# Design review: a minibinder against a DinB-like protein

The target was a DinB-like domain-containing protein from Bacilli, possibly a single domain of a longer chain. Its binding site combined hydrophobic helical surfaces with a proline- and phenylalanine-bearing loop, flanked by charged residues.

Target sequence: MEHNLKVREELLQVIEGLTDEQINEVVEDGKWTIAQVLEHLYLTEKIVVRSFSGAQHITAENPVKLRKVHLTQDRSQKVNAPKFLVPSNEYQTVEQLSEKLKKSRESLQAFMSEVSENDLNGKFLPHPFFDKLTLNQWVEFLGYHEKRHIAQIEELKMALGR

Starting binder, a helical design of 78 residues: QEFRERFERQIRELIEALRQGNISALYGIRVLFAFFDVVDDEIVRELREVLERFRKKYRDRRNSADMEAIDDIEAMLQ

Predicted complex (target, then binder):
Amino acid sequence: MEHNLKVREELLQVIEGLTDEQINEVVEDGKWTIAQVLEHLYLTEKIVVRSFSGAQHITAENPVKLRKVHLTQDRSQKVNAPKFLVPSNEYQTVEQLSEKLKKSRESLQAFMSEVSENDLNGKFLPHPFFDKLTLNQWVEFLGYHEKRHIAQIEELKMALGR
Amino acid sequence: QEFRERFERQIRELIEALRQGNISALYGIRVLFAFFDVVDDEIVRELREVLERFRKKYRDRRNSADMEAIDDIEAMLQ
Repeated sequence: MEHNLKVREELLQVIEGLTDEQINEVVEDGKWTIAQVLEHLYLTEKIVVRSFSGAQHITAENPVKLRKVHLTQDRSQKVNAPKFLVPSNEYQTVEQLSEKLKKSRESLQAFMSEVSENDLNGKFLPHPFFDKLTLNQWVEFLGYHEKRHIAQIEELKMALGR
Repeated sequence: QEFRERFERQIRELIEALRQGNISALYGIRVLFAFFDVVDDEIVRELREVLERFRKKYRDRRNSADMEAIDDIEAMLQ
């Protein structure tokens, strides 16, 4: 499915032309910078993809329902993300964050090139909001998660006068 | 509140699976930490105990993916 690729193209377009200084500028106390949102996207994609190898087979005793993952609530607008997904406060350049995003995306693409359709739709990992998601639904979740954060970046750009 | 309770139940179930030798449970635990920090002291102690047992038993494993998952989870508990 090409949704994740389309969203990433959109992300790159939204940050095009921003300087290193702009992505690290604090717009408001308690809100992430654009750089921090970008790192959060990297951290989320990285940890989710790295966990796919431990997915469990779907059985009659562990059913997975079709979920509308596009309804995922955005809980990252505050600095209440769990410690593992809290971005660094360190200064990071557009180039550094673009490289991180490229690396986590390459891991997702490598997984998609190797996974069988049976495993993609027949294995799951737990999700606290949806109970369980298949690996295919996890990939969809990553796409909608990123799209929600594009809106957050657009709000930050507006606050910076862009 | 409802989602935190589900998270904690899922973590406890995965800790038990890990105790029974299902090393794949590490990956369910790690992905759940994308949503909540563990704040229950009993869960933290149980998780550290089972991770320590696995680290001791598989100290010299050549495949580092399982050890990397253990390291990630331990970092999340600090």

All structures and binding effects here were model predictions, and experiments might show otherwise. Each mutant was compared with its parent, the best design at that point.

## Helix contacts with target R50 and the P128 loop

The first mutant combined Y27→A and E68→S. Binder Y27 had rested against target S51 and G54, while binder E68 formed a salt bridge with target R50. Placed in the parent, these changes shifted predicted binding unfavorably. A27 kept the same neighbors and S68 hydrogen-bonded to R50, but binder S24 lost target G54, and binder F35 and F36 lost target F129. Either the smaller side chain at position 27 or the missing charge pair could have been responsible.

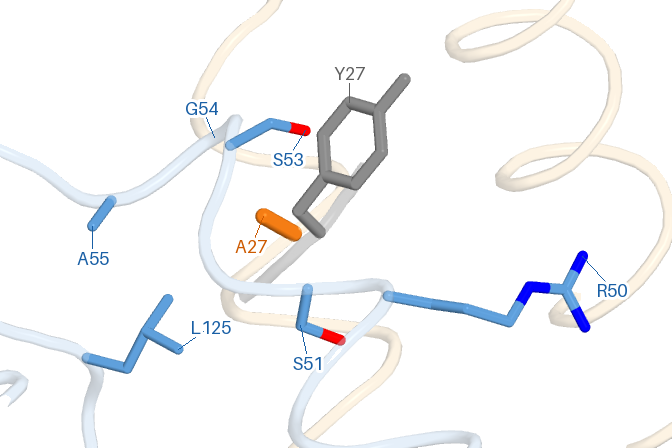
Binder Y27→A near target R50, S51 and G54, with the old side chain gray, the new one orange and target residues blue. Each close-up shows one of several predicted models, with close polar atoms joined by dashes; the text goes by what most predictions agree on, which may be fewer bonds.

Next came R6→Y with F33→L. Binder R6, on helix 1, had hydrogen-bonded to the backbone of target P128 and F129, while binder F33 only grazed target P82 and F84. The changes greatly decreased the binder's modelled affinity. Y6 bonded to target D131 instead, and binder F35 shifted from target H127 and F129 toward T44 and V48. Arginine's backbone bonds may have helped align the binder with the loop.

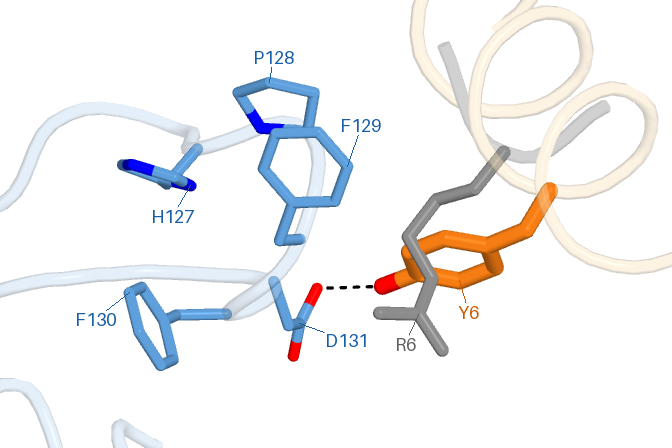
Binder R6→Y beside target P128, F129 and D131.

F35→Y was paired with D37→E. Binder F35 had sat in a pocket of target H127, P128, F129, W138 and F141, while binder D37 touched target P82 and bonded to the K83 backbone. This mutant was expected to bind much more weakly than the parent. Y35 lost H127 and F129, and E37 scarcely reached the old partners of D37. The largely nonpolar pocket probably accommodated a hydroxyl poorly, although the longer acid could also have contributed.

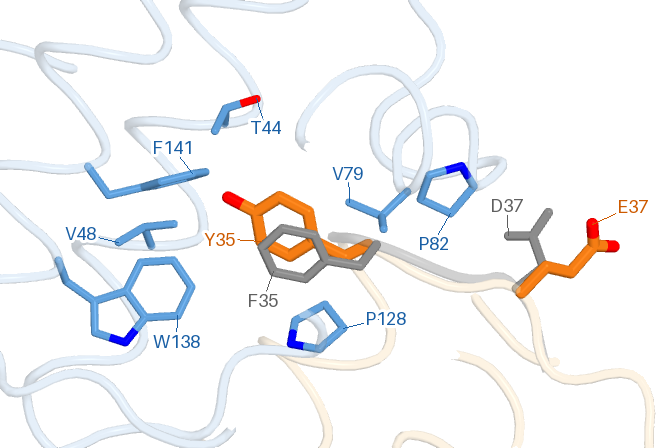
Binder F35→Y and D37→E with target P82, P128, W138 and F141.

Another mutant carried Q10→E and R30→V. Binder Q10 had bonded to the backbone of target D131, and binder R30 lay along target I47 and R50, hydrogen-bonding to S51 and the R50 backbone. Computationally, it bound far less favorably than the parent. E10 put a negative charge beside D131, and V30 made only glancing contact. Charge repulsion and loss of reach were both plausible causes.

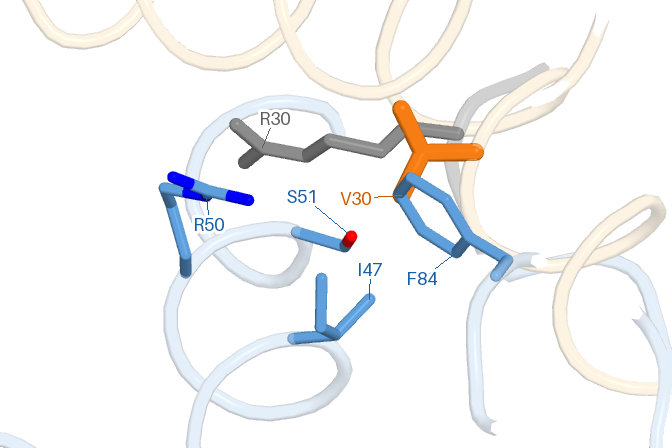
Binder R30→V facing target I47, R50, S51 and F84.

F3→W and D72→N altered opposite ends of the binder, where F3 had touched target F129 and D72 formed a salt bridge with target R50. Introduced into the parent, they shifted computed binding sharply for the worse. W3 added target V79, and N72 met target F84 but gave up the salt bridge. Binder F35 also lost target H127 and F129. The added packing apparently could not offset these losses.

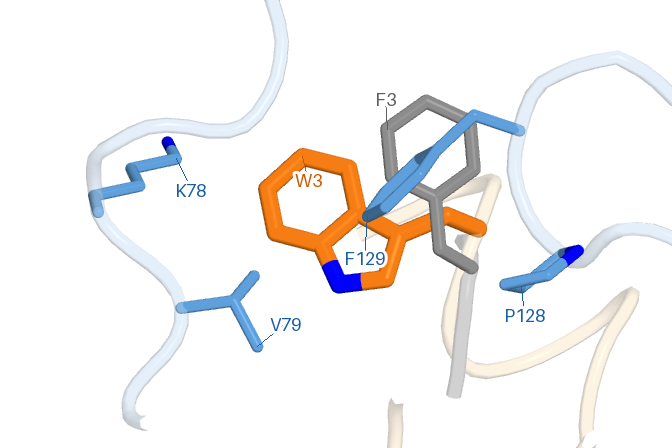
Binder F3→W near target V79, P128 and F129.

## The hydrophobic face of helix 2 and its neighbors

A34→G came with E68→K. Binder A34 had leaned on target L85, and binder E68 paired with target R50. Together the changes decreased predicted affinity. G34 and K68 only brushed the target, while the other contacts held. Glycine removed a packing methyl group and tends to loosen helices, and lysine reversed the charge facing R50, so either could have explained the decline.

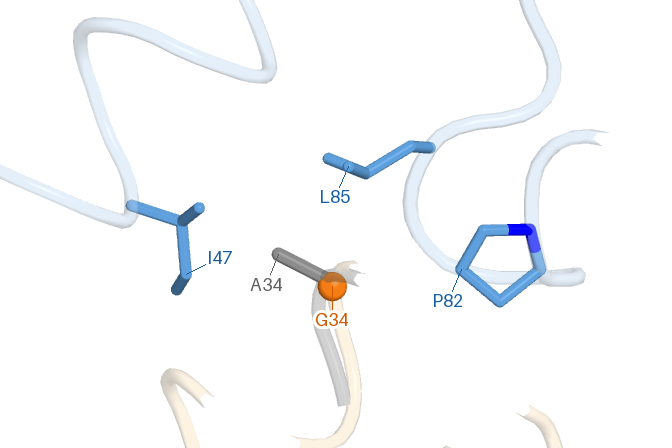
Binder A34→G beside target I47, P82 and L85.

F7→W was combined with V31→Q. Binder F7 had skimmed target P128, whereas binder V31 nestled among target V48, P126 and W138. Binding was expected to be far weaker than the parent's. The mutant could not be placed reliably on the target, so its contacts offered no explanation. Burying a polar amide at position 31 was a plausible cost, as was tryptophan's bulk at position 7.

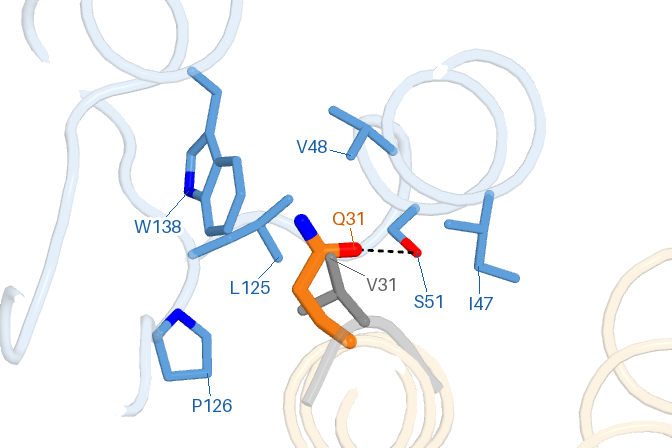
Binder V31→Q with target V48, P126 and W138.

F35→Y and F36→Y added hydroxyls to adjacent binder rings. F35 had filled the pocket by target W138 and F141, and F36 covered target P128 and F129. In the calculations, this mutant bound much less favorably than the parent. Y35 again lost target H127 and F129, and Y36 moved to target V79. The repeated pattern suggested a poor fit for tyrosine at position 35, though it was never tested alone.

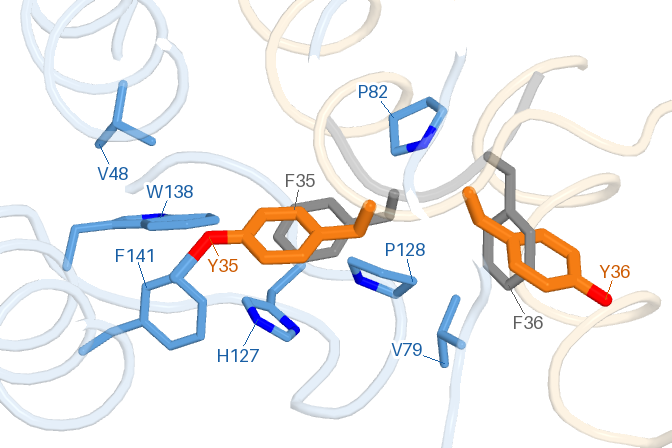
Binder F35→Y and F36→Y among target V79, H127, P128, W138 and F141.

The next changes were V31→L and D37→V. Binder V31 had contacted target V48, P126 and W138, and binder D37 met target P82 and K83. Placed in the parent, they left predicted binding about where it was. L31 kept V48 and W138, exchanging P126 for target S51 and L125. V37 had no lasting contact, and binder R6 lost its backbone bonds. New packing by binder F3, F7 and A34 may have compensated. The starting design remained the parent.

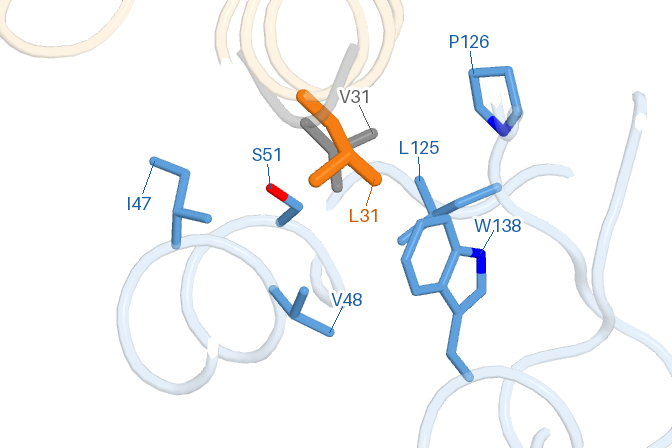
Binder V31→L near target V48, S51, L125 and W138.

## The interface rim and the aromatic pocket

F3→H and S24→N changed the binder's rim, where F3 had touched target F129 and S24 touched target G54. The pair increased modelled affinity, and both changes were carried into the new parent. H3 and N24 kept the same partners, so the contacts did not explain the gain, and neither change could be credited alone.

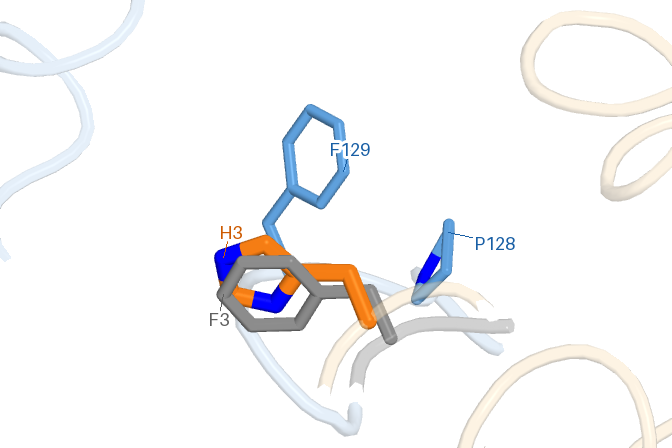
Binder F3→H beside target P128 and F129.

N22→D was then tried with F35→L. Binder N22 had lain at the fringe of target Q56, while binder F35 occupied the aromatic pocket. This mutant was expected to bind more weakly than its parent. D22 stayed marginal, and L35 retained target H127, P128 and W138 but lost F129 and F141. Leucine, though hydrophobic, probably filled the pocket less completely than a flat ring.

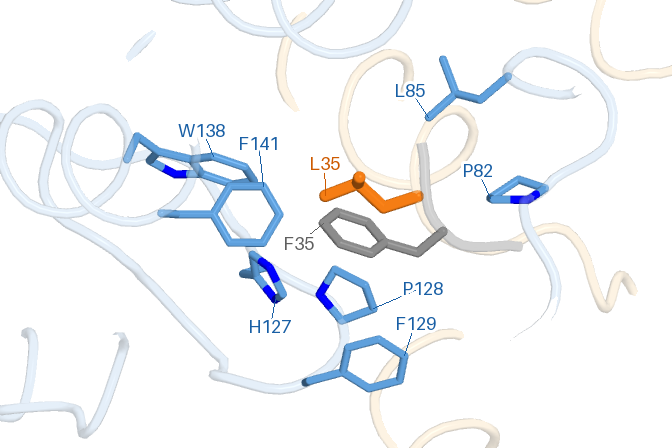
Binder F35→L among target H127, P128, F129, W138 and F141.

The same pocket change, F35→L, was also paired with I70→L, at a binder position with no persistent target contact. Computationally, the mutant bound less favorably than the parent. L70 stayed off the interface, and L35 again lost target F129 and F141. Binder R6 gained a salt bridge to target D131, while binder V31 lost target V48. A similar decline with a different companion pointed toward L35 as the cause.

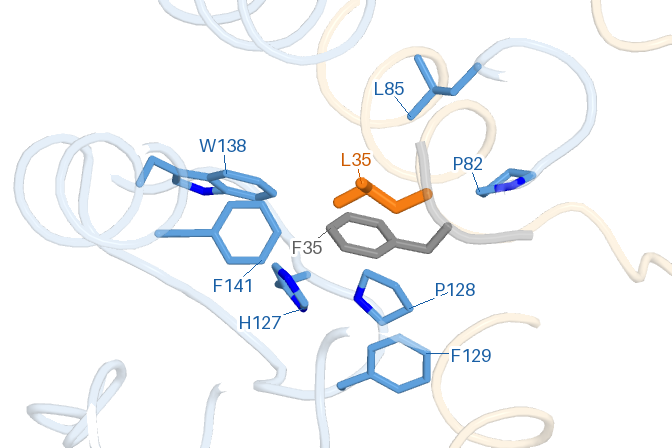
Binder F35→L with target L85, P128, F129, W138 and F141.

## From target R50 and F84 across to W138

R30→Y came with V50→A. Binder R30 had lain against target I47 and R50, close to the latter's positive charge, and bonded to target S51. Binder V50, on helix 3, had no regular target partner. In the parent, these changes shifted predicted binding favorably, and both were kept. Y30 packed against target I47, R50 and F84 and hydrogen-bonded to R50, while binder F33 settled onto F84. Tyrosine plausibly preserved reach and hydrogen bonding, which valine had not, while relieving the repulsion. Binder A50 remained off the interface, but an indirect contribution could not be excluded.

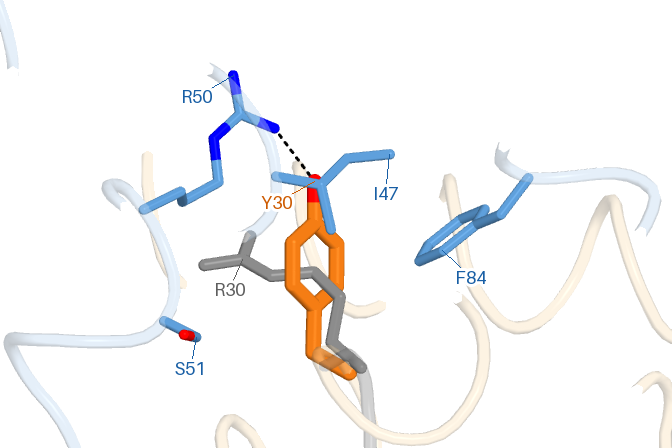
Binder R30→Y facing target I47, R50, S51 and F84.

On this parent, E16→A was combined with F35→L. Binder E16 had no stable target contact, and binder F35 touched target H127, P128, W138 and F141. The changes greatly decreased computed affinity. A16 remained unengaged, and L35 held only W138. Poor pocket filling again seemed likely, though the larger penalty could have reflected either the new parent or A16.

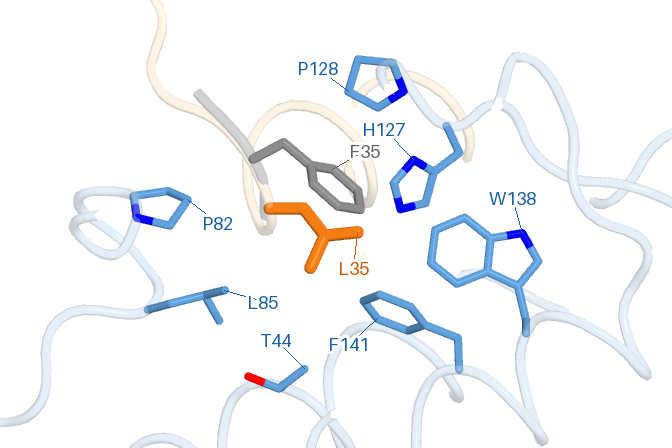
Binder F35→L near target H127, P128, W138 and F141.

A65→E and A75→E added acids to binder helix 4, where neither alanine had consistently touched the target. Binding was expected to be on par with the parent's, and the changes were not kept. E65 only grazed target R50, and E75 found no partner. With binder E68 and D72 already paired to that arginine, further negative charge probably had little to add.

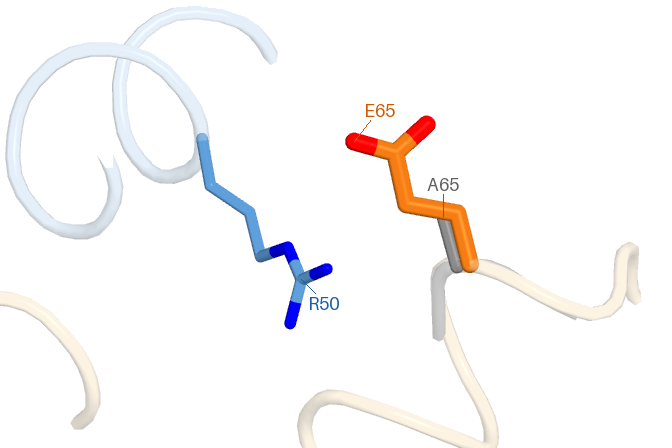
Binder A65→E near target R50.

F33→I was paired with F35→E. Binder F33 had rested on target F84, and binder F35 on target H127, P128, W138 and F141. In the calculations, this mutant bound far less favorably than the parent. No dependable bound arrangement emerged from which to read contacts. Placing a carboxylate in a hydrophobic pocket was the likeliest cost, possibly compounded by losing the ring at position 33.

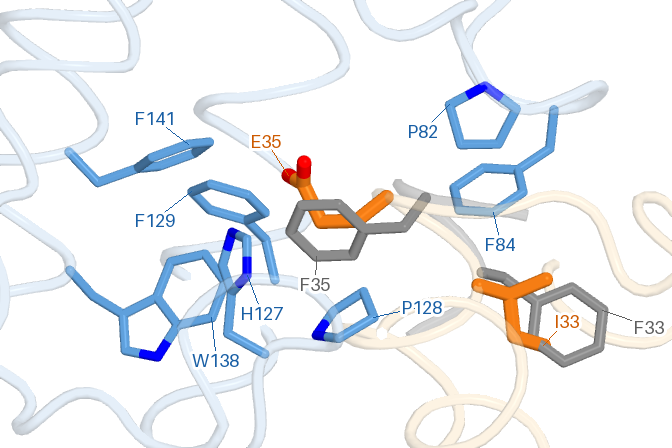
Binder F35→E and F33→I with target F84, H127, P128, W138 and F141.

## The whole interface

The best design overall carried F3→H, S24→N, R30→Y and V50→A. It was predicted to bind better than the starting design, with a confidently modelled interface.

Final sequence: QEHRERFERQIRELIEALRQGNINALYGIYVLFAFFDVVDDEIVRELREALERFRKKYRDRRNSADMEAIDDIEAMLQ

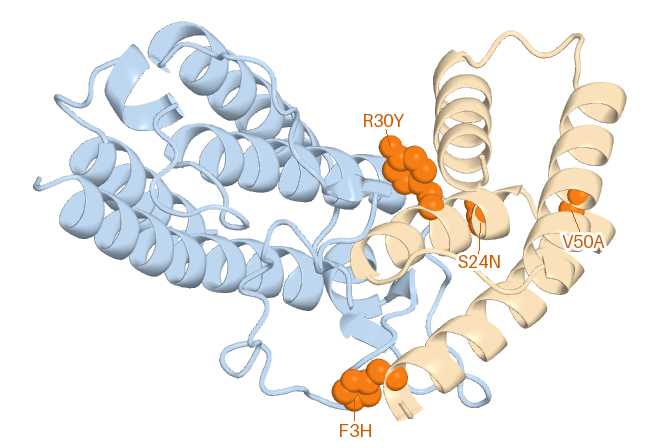
The final complex, with the target pale blue, the binder pale orange and side chains that differ from the start as orange spheres.

The predictions favored a hydrophobic face on binder helix 2, centered on phenylalanine at position 35 against target H127, P128, W138 and F141. Binder position 31 suited an aliphatic side chain, valine or apparently leucine, and position 30 suited a long, uncharged, hydrogen-bonding tyrosine. Binder F33, A34 and F36 extended the nonpolar surface. Around it, the favored designs retained binder R6 and Q10 for bonding to the target's loop backbone, and binder E68 and D72 for pairing with target R50. At the binder's rim, H3 and N24 were favored together.

Because changes always came in pairs, these single-position preferences remained inferences. The predictions argued against tyrosine, leucine or glutamate at binder position 35, a polar residue at 31, a short one at 30, an acid facing target D131, and removal of the acids that engaged target R50.